Antibody Fv substitutions against a Caldicellulosiruptor helix-turn-helix domain protein

The target is a helix-turn-helix domain protein from Caldicellulosiruptor: MNILEKLRRERNLSISKVSIKTGLNYNILWQVEKGYRKAYPRMMKALSEFYGVAVNEIFEDDGTPKVVNR

The starting Fv, with its heavy chain (HC) and light chain (LC) each numbered sequentially: VH: QVQLVQSGAELKKPGSSVKVSCKASGYTISSYFTNWVKQAPGQGLEWIGRIYGYYDTTHYNQDFKDKATLTVDKSTNTAYMELSSLRSEDTAVYYCARKKLTILKDWGQGTLVTVSS VL: DIQMTQSPSTLSASVGDRVTITCKASENIGSFLSWYQQKPGKAPKLLIYGASTLQTGVPSRFSGSGSGTDFTLTISSLQPDDFATYYCGQSYLIPETFGQGTKVEVK

This is the structural model for those sequences.
């Protein structure tokens, strides 16, 4: 599990709901959360602001979501 | 060692303003959200807002949007909260706190602001 | 805004007592609840986050439970250092909001 999935699930939100609230594209958001794509800078900013979490607590420098231990 | 050190107590007259500082050591203040909390005498805690210097992002409690202004000075590693048009009901202890992930983990010692005629 | 209601407002207890404090949210906040301890003249100190996760360095006599709207802080055997005011706080939505506090005082 990565930090994006953890933050979303903790708020009881679907990926669709996050897409609506942030204005981010659903397919890209899904791909980033599942690890098929790296987040681009504006997406990283939007998610940091939405969750209220520092961007370096969510993403590696290259836009890869950080893996969390359970 | 993470530490937040706030400026000293202030005695102010109604209608004036005050700027409370919150200096960080042990981390870069602009790299995390800094939250501000009010505690009036004998009262509980009230969230004022938060600031993230990395993106220059601020969010305010609607009750404070015309009262508080949050800023960060990256060069001095210091967050600021300015309270304007002070009234007696602004008398309180004001805290800054670092948000680590989703929790208010590290708190400053508080700054007493007293507004009296 | 999400209203947080604590009970009781004041609790008289003796060293060794089991202490239970409750916190109720006006809407479902999942597990986005923290418990803080505050002593007079000092900043709040984080005890528990995520409803049940003990902050590093906090004694194991403190525990938290609940999810959704109903949450509980328990002190299994009250110690002299535990006389303080306790607050719950939600971080689910902004504005973040806190319970009114529970003062645990000497019986």
């Amino acid at each position: 599990m990565n930090i994006l999935e953890k933050l979303r699930r903790e708020r009881n939100l679907s990926i669709s709901k996050v897409s609506i609230k942030t204005g981010l594209n659903y397919n890209i958001l899904w791909q980033v959360e599942k690890g098929y794509r790296k987040a681009y800078p504006r997406m990283m900013k939007a998610l940091s602001e939405f969750y209220g979490v520092a961007v370096n607590e969510i993403f590696e420098d290259d836009g890869t979501p950080k893996v969390v231990n359970r | 060692q993470v530490q937040l050190v706030q400026s000293g107590a202030e005695l102010k007259k109604p209608g004036s303003s005050v700027k409370v500082s919150c200096k960080a050591s042990g981390y870069t203040i602009s790299s995390y959200f800094t939250n501000w909390v009010k505690q009036a005498p004998g009262q509980g805690l009230e969230w004022i807002g938060r600031i993230y210097g990395y993106y220059d992002t601020t969010h305010y409690n609607q009750d404070f949007k015309d009262k508080a202004t949050l800023t960060v000075d990256k060069s001095t590693n210091t967050a600021y909260m300015e309270l304007s048009s002070l009234r007696s009901e602004d008398t309180a202890v004001y805290y800054c706190a670092r948000k680590k992930l989703t929790i208010l983990k590290d708190w400053g010692q508080g700054t007493l602001v007293t507004v009296s005629s | 805004d999400i209203q947080m209601t604590q009970s009781p407002s004041t609790l008289s207890a003796s060293v060794g007592d089991r202490v239970t404090i409750t916190c109720k949210a006006s809407e479902n906040i999942g597990s986005f609840l923290s418990w803080y301890q505050q002593k007079p003249g000092k900043a709040p100190k984080l005890l528990i986050y995520g409803a049940s996760t003990l902050q590093t360095g906090v004694p194991s006599r403190f525990s938290g439970s609940g999810s959704g709207t109903d949450f509980t802080l328990t002190i299994s055997s009250l110690q002299p250092d535990d006389f303080a005011t306790y607050y719950c706080g939600q971080s689910y939505l902004i504005p973040e909001t806190f319970g009114q506090g529970t003062k645990v005082e000497v019986k």

Every structure and outcome described here is a computed prediction, and none has been measured.

1. HC Lys100→Arg, in CDR-H3, leaves the modelled interface about level with that of the starting design. The lysine lies against target Glu57, and the arginine forms a salt bridge with the same residue. A guanidinium group is a natural partner for a carboxylate, but the position already carries a positive charge, which may be why the new pairing adds so little. The starting design stays in place.

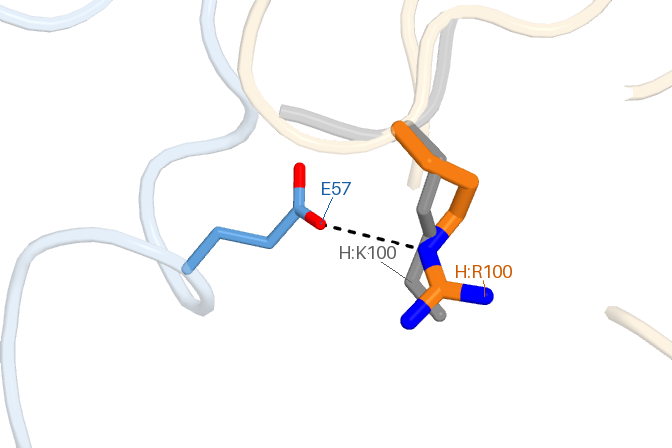
HC Lys100→Arg beside target Glu57, with the old side chain in gray, the new one in orange and the target residue in blue. Each close-up shows one of several predicted models, with close polar atoms joined by dashes; a bond that most other predictions lack is treated as absent in the text.

2. With HC Leu101→His, at the next position in CDR-H3, the modelled interface deteriorates. Leucine rests its side chain on target Glu57 and hydrogen-bonds to it through the main chain. The mutant cannot be placed reliably on the target, so there are no new contacts to compare. One possibility is that the rigid, polar imidazole ring fits this spot poorly. Leucine is retained.

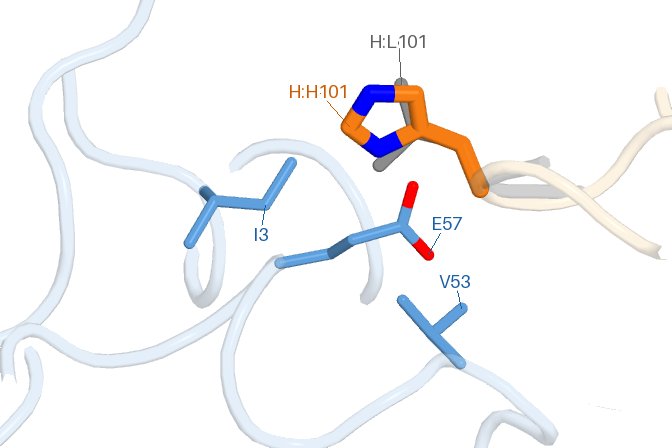
HC Leu101→His with target Ile3, Val53 and Glu57.

3. HC Ser31→Gly, in CDR-H1, makes no appreciable difference to the modelled interface. Serine only grazes target Ala54 and Asn56, and glycine does the same. The small hydroxyl side chain appears to contribute little at this edge of the site, and the substitution is not carried forward.

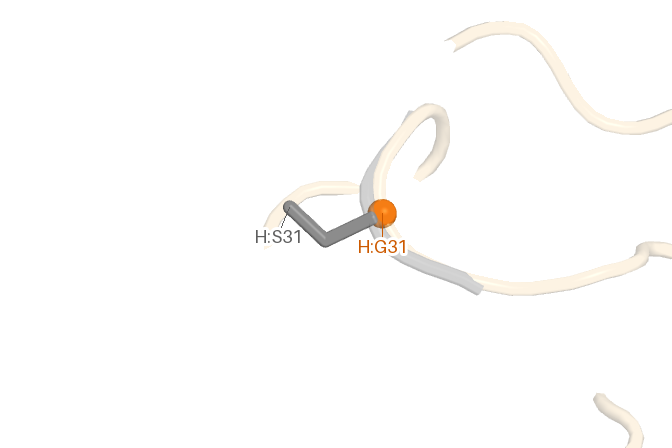
HC Ser31→Gly, with no target residue near enough to be drawn.

4. The modelled interface improves greatly with LC Leu93→Asp, in CDR-L3. Leucine has no consistent contact with the target, and aspartate only brushes target Arg11, so direct contacts do not account for a change this large. Electrostatics is a plausible contributor, since a carboxylate can attract a nearby arginine without forming a close salt bridge. Removing a hydrophobic side chain that has no partner on the target may also help. This mutant becomes the best design so far.

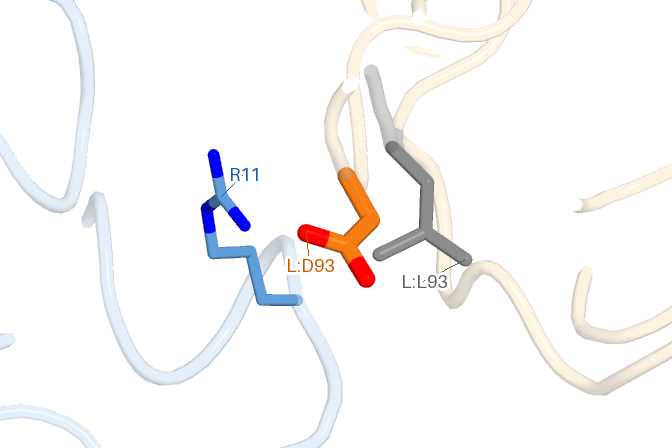
LC Leu93→Asp and target Arg11.

5. LC Phe32→Val, in CDR-L1, is added to that design, and the modelled interface improves by a wide margin. Phenylalanine sits against Glu10 and Arg11 on a target helix, and valine keeps both contacts with much less bulk. Elsewhere in the loop, LC Asn28 gains a hydrogen bond to target Asn12. The smaller side chain may let CDR-L1 settle more comfortably against the helix, in which case the new bond could be a sign of better fit more than its cause. The best design so far now carries LC Phe32→Val/Leu93→Asp.

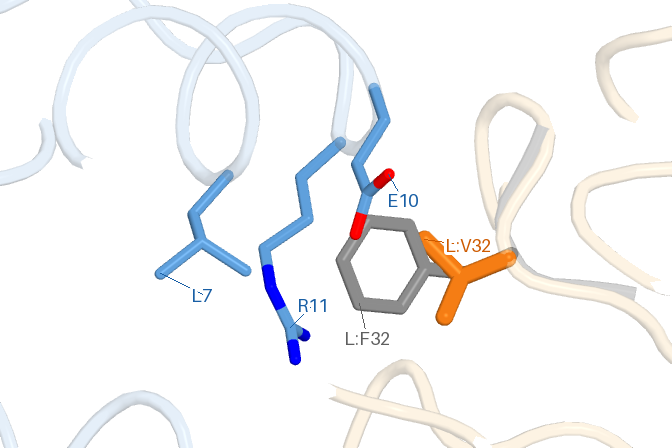
LC Phe32→Val with target Leu7, Glu10 and Arg11.

6. After HC Tyr32→Phe, in CDR-H1, the modelled interface is essentially unchanged. Either ring leans on target Glu57. The two residues differ only by the tyrosine hydroxyl, so the contact seems to come from the ring, with little help from that polar group. Tyrosine stays.

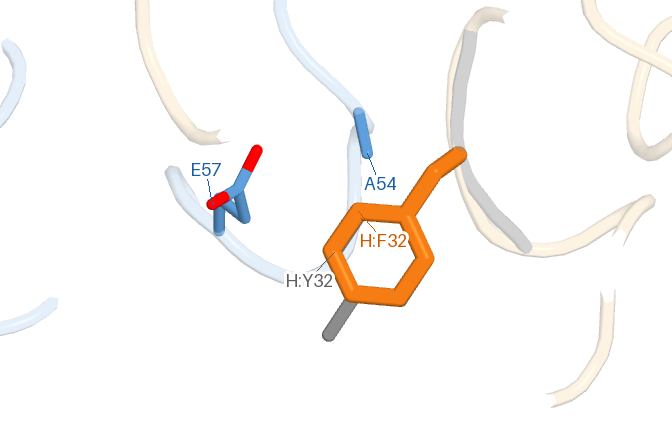
HC Tyr32→Phe near target Ala54 and Glu57.

7. HC Ile29→Val, also in CDR-H1, is neutral for the modelled interface. Neither side chain makes a lasting contact with the target. This position commonly points inward and supports the loop, and valine, which is likewise hydrophobic and beta-branched, can probably fill the same role. The substitution is not kept.

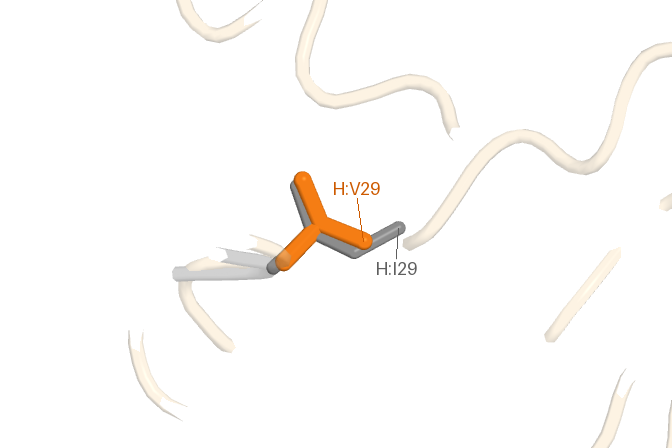
HC Ile29→Val, with no target residue within drawing range.

8. The modelled interface holds steady with LC Ser91→Thr, in CDR-L3. Serine hydrogen-bonds to target Arg11 through its own backbone, and threonine preserves that bond, as is reasonable when the only difference is a side-chain methyl group. In the other chain, HC Lys99 picks up a hydrogen bond to the backbone of target Gly52, but this brings no clear overall benefit. The best design so far keeps its serine.

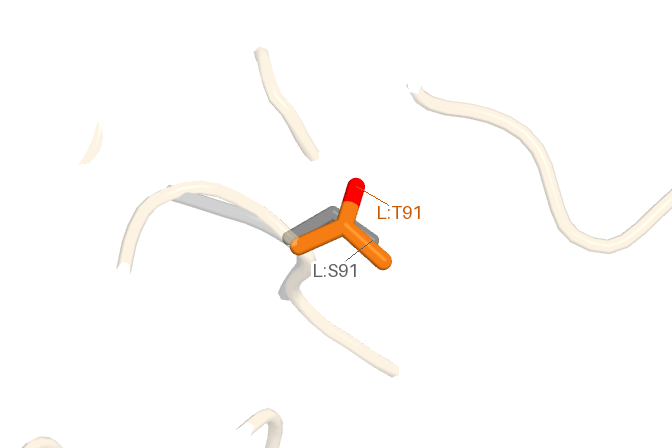
LC Ser91→Thr, shown without target residues because none is close enough to be drawn.

9. LC Ser31→Lys, in CDR-L1, neither improves nor worsens the modelled interface to any real extent. Both residues make a main-chain hydrogen bond to the main chain of target Glu10. Although lysine brings a positive charge close to this glutamate, no salt bridge appears. HC Thr102 gains a hydrogen bond to target Glu10, while LC Asn28 loses its bond to target Asn12. The position seems to work mainly through its backbone, and the lysine is not adopted.

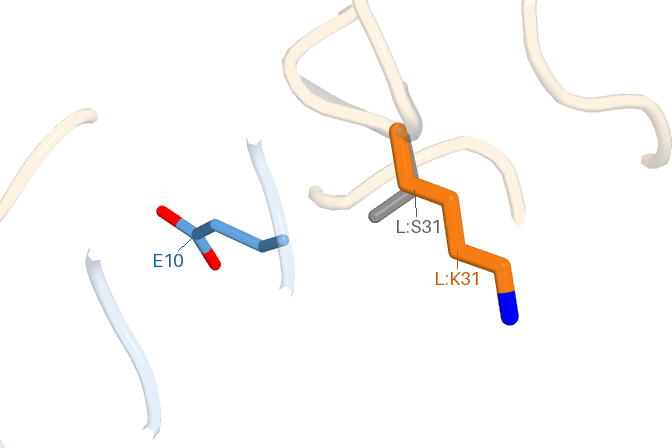
LC Ser31→Lys next to target Glu10.

10. With HC Tyr52→Ala, in CDR-H2, the modelled interface deteriorates sharply. Tyrosine covers target Ala54 and hydrogen-bonds to the backbone of target Val55, whereas alanine maintains no contact with the target. The distant bond between LC Asn28 and target Asn12 also disappears. Tyrosine probably suits this site because the small target alanine leaves room for a flat ring, while the hydroxyl reaches the adjoining main chain. The substitution removes ring and hydroxyl together, so their shares cannot be separated. Tyrosine is retained.

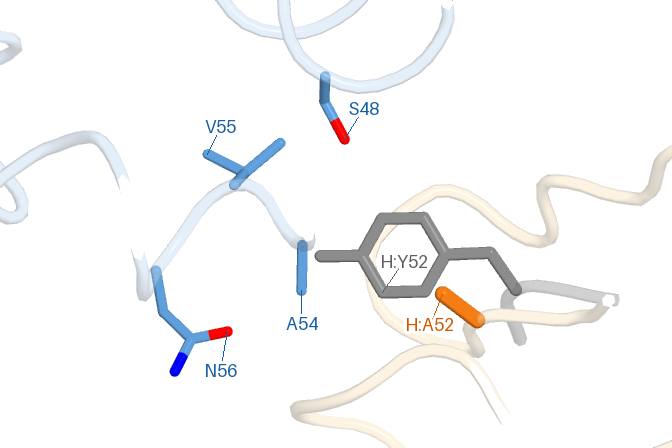
HC Tyr52→Ala among target Ser48, Ala54, Val55 and Asn56.

11. LC Tyr92→Trp, in CDR-L3, gives a modelled interface on a par with that of the best design so far. Tyrosine lies along target Arg11 and hydrogen-bonds to it through its own main chain. Tryptophan keeps these interactions, adds a hydrogen bond to the arginine's backbone and extends onto target Leu13. HC Thr102 also gains a bond to target Glu10, while the bond from LC Asn28 to target Asn12 is lost. The indole's wider reach yields no net advantage, and the mutant is set aside.

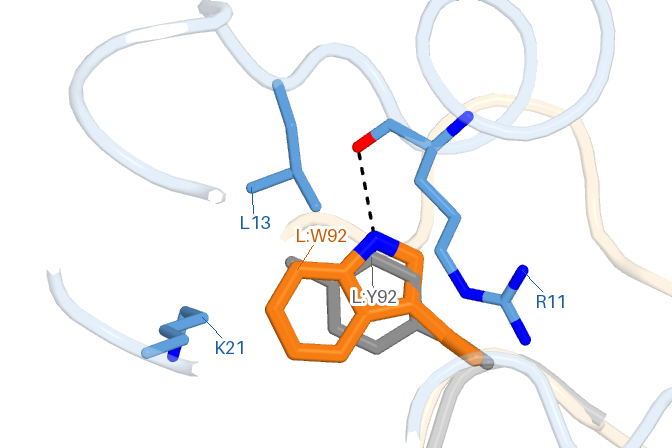
LC Tyr92→Trp with target Arg11, Leu13 and Lys21.

12. The modelled interface deteriorates with LC Gly30→Trp, in CDR-L1. Glycine only skims target Glu10, Arg11 and Asn12. Tryptophan presses against Arg11 and Asn12, but the main-chain bond between LC Ser31 and target Glu10 is lost, along with the bond from LC Asn28 to target Asn12. A likely reading is that the large ring holds the loop away from the target, or that the loop needs a conformation best suited to glycine. Glycine stays.

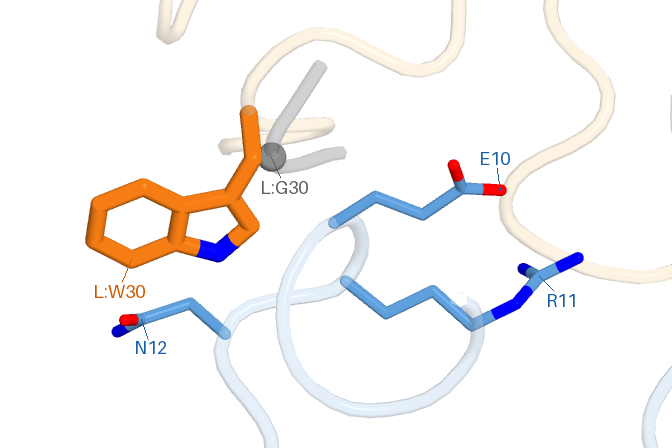
LC Gly30→Trp beside target Glu10, Arg11 and Asn12.

13. HC Phe33→Tyr, in CDR-H1, leaves the modelled interface much as it was. Both rings lie across target Gly52, Val53 and Ala54, where a loop runs into a helix. The added hydroxyl finds no hydrogen-bond partner on the target. HC Thr57 loses both its hydrogen bond and its packing with target Glu49, and LC Asn28 lets go of target Asn12, which suggests that these peripheral contacts carry little weight. Phenylalanine remains in the design.

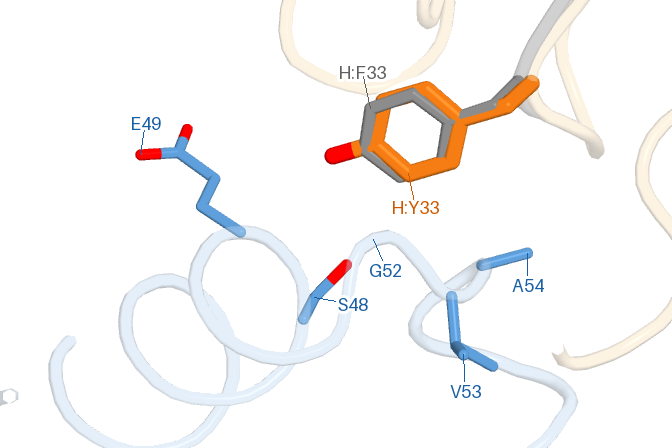
HC Phe33→Tyr with target Ser48, Glu49, Gly52, Val53 and Ala54.

14. With HC Tyr54→Phe, in CDR-H2, the modelled interface shows no meaningful shift. Phenylalanine meets target Val55 just as tyrosine does. A valine side chain offers only a nonpolar surface, so it makes sense that the ring serves equally well without a hydroxyl. The substitution is not carried forward.

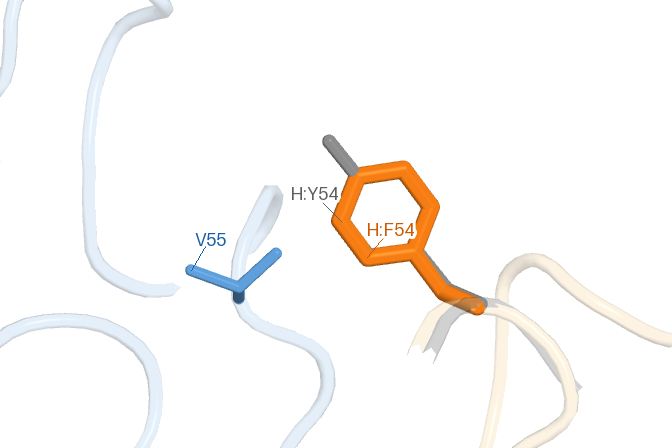
HC Tyr54→Phe and target Val55.

15. HC Leu101→Gly, in CDR-H3, has little effect on the modelled interface. Glycine gives up the side-chain packing against target Glu57 but keeps the main-chain hydrogen bond to it. The leucine side chain therefore looks dispensable. Set beside the histidine mutant, this suggests that the trouble there comes from what histidine introduces, since simply removing leucine is tolerated. The best design so far is unchanged.

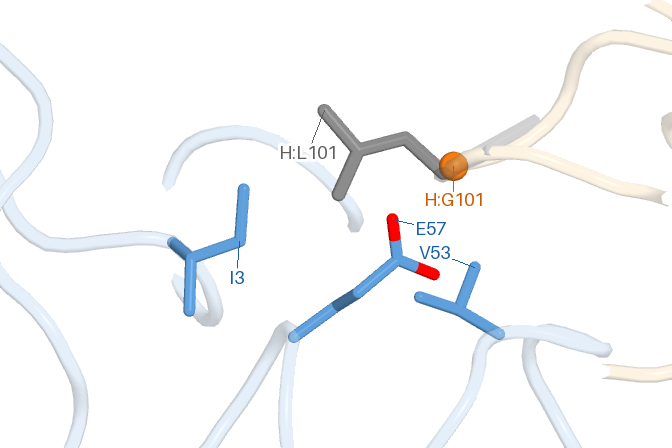
HC Leu101→Gly near target Ile3, Val53 and Glu57.

16. HC Lys100→Arg, now made in the presence of LC Phe32→Val/Leu93→Asp, leaves the modelled interface at about the same level. In this background the CDR-H3 lysine makes only glancing contact with target Glu57, and arginine again forms a salt bridge. The same result in both backgrounds suggests that the ion pair is worth little here, perhaps because its attraction is offset by the cost of taking charged groups out of water. Lysine is kept.

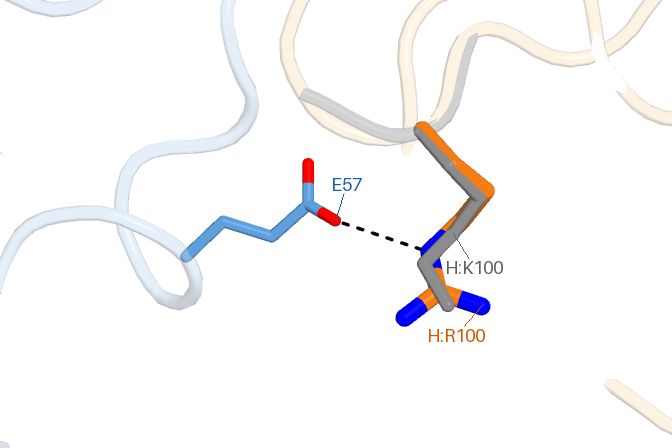
HC Lys100→Arg alongside target Glu57.

17. The modelled interface is largely indifferent to LC Asn28→Leu, in CDR-L1. Asparagine hydrogen-bonds to Asn12 in a target loop, while the nonpolar leucine has no persistent target contact. Because no other contact is lost, this is a fairly direct test of that bond. It appears expendable, and so is unlikely to explain either the gain from LC Phe32→Val or the losses from HC Tyr52→Ala and LC Gly30→Trp. Asparagine stays.

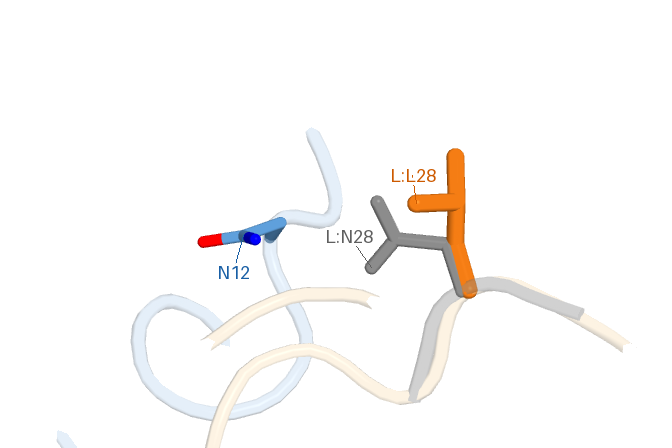
LC Asn28→Leu with target Asn12.

18. After LC Tyr92→Gly, in CDR-L3, the modelled interface remains comparable to that of the best design so far. Tyrosine's packing and main-chain hydrogen bond with target Arg11 dwindle to a faint touch. LC Ser91 also loses its backbone bond to that arginine, and LC Asn28 its bond to target Asn12. The contacts do not explain why so much can go at so little cost. With tryptophan and glycine both tolerated, the position shows no evident size preference. The substitution is not adopted.

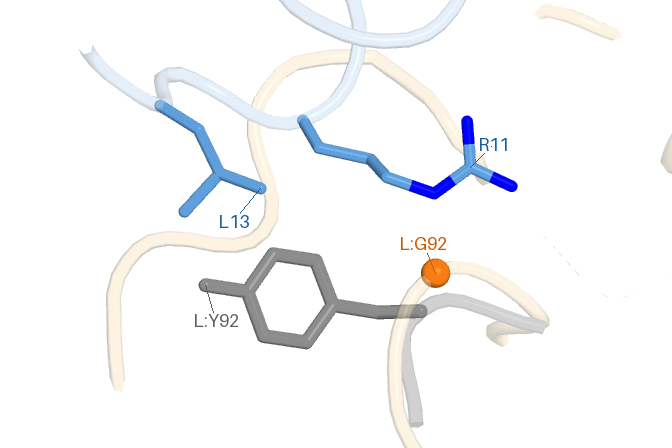
LC Tyr92→Gly beside target Arg11 and Leu13.

The best design overall is LC Phe32→Val/Leu93→Asp, with the HC unchanged. Its modelled interface is greatly improved over that of the starting design and is predicted with confidence.

Its sequence is: VH: QVQLVQSGAELKKPGSSVKVSCKASGYTISSYFTNWVKQAPGQGLEWIGRIYGYYDTTHYNQDFKDKATLTVDKSTNTAYMELSSLRSEDTAVYYCARKKLTILKDWGQGTLVTVSS VL: DIQMTQSPSTLSASVGDRVTITCKASENIGSVLSWYQQKPGKAPKLLIYGASTLQTGVPSRFSGSGSGTDFTLTISSLQPDDFATYYCGQSYDIPETFGQGTKVEVK

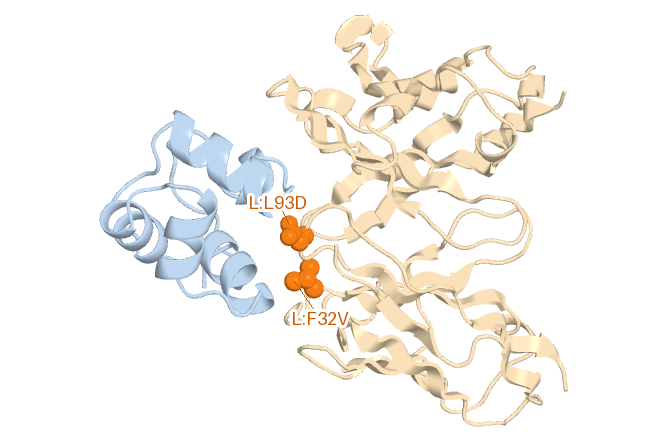
The whole final complex, with the target in pale blue, the binder in pale orange and the side chains from LC Phe32→Val/Leu93→Asp as orange spheres.

Against this target, the predictions favor a binder that covers two patches, with the HC on the stretch from target Lys45 to Glu57 and the LC on target Glu10, Arg11 and Asn12. The clearest HC requirement is Tyr52, with its ring on target Ala54 and its hydroxyl at the backbone of target Val55. Around it, aromatic rings at HC 32, 33 and 54 meet the target, and tyrosine and phenylalanine do about equally well at each. HC 101 bonds to target Glu57 through its main chain and accepts leucine or glycine. HC Arg50 and Tyr55 also contact the target in the final model, but their importance is untested.

On the LC, the predictions favor a compact valine over phenylalanine at position 32, and an acidic aspartate over leucine at 93, near target Arg11. They also favor keeping glycine at LC 30, probably so that the backbone of LC 31 can reach target Glu10. LC 28, 31, 91 and 92 tolerate the side chains tried.

The changes to avoid are truncating HC Tyr52, putting histidine at HC 101, and placing bulky aromatics at LC 30 or 32. An extra salt bridge to target Glu57 or additional peripheral hydrogen bonds bring no clear predicted gain in binding. The gains come from the size and charge of the side chains facing target Glu10 and Arg11.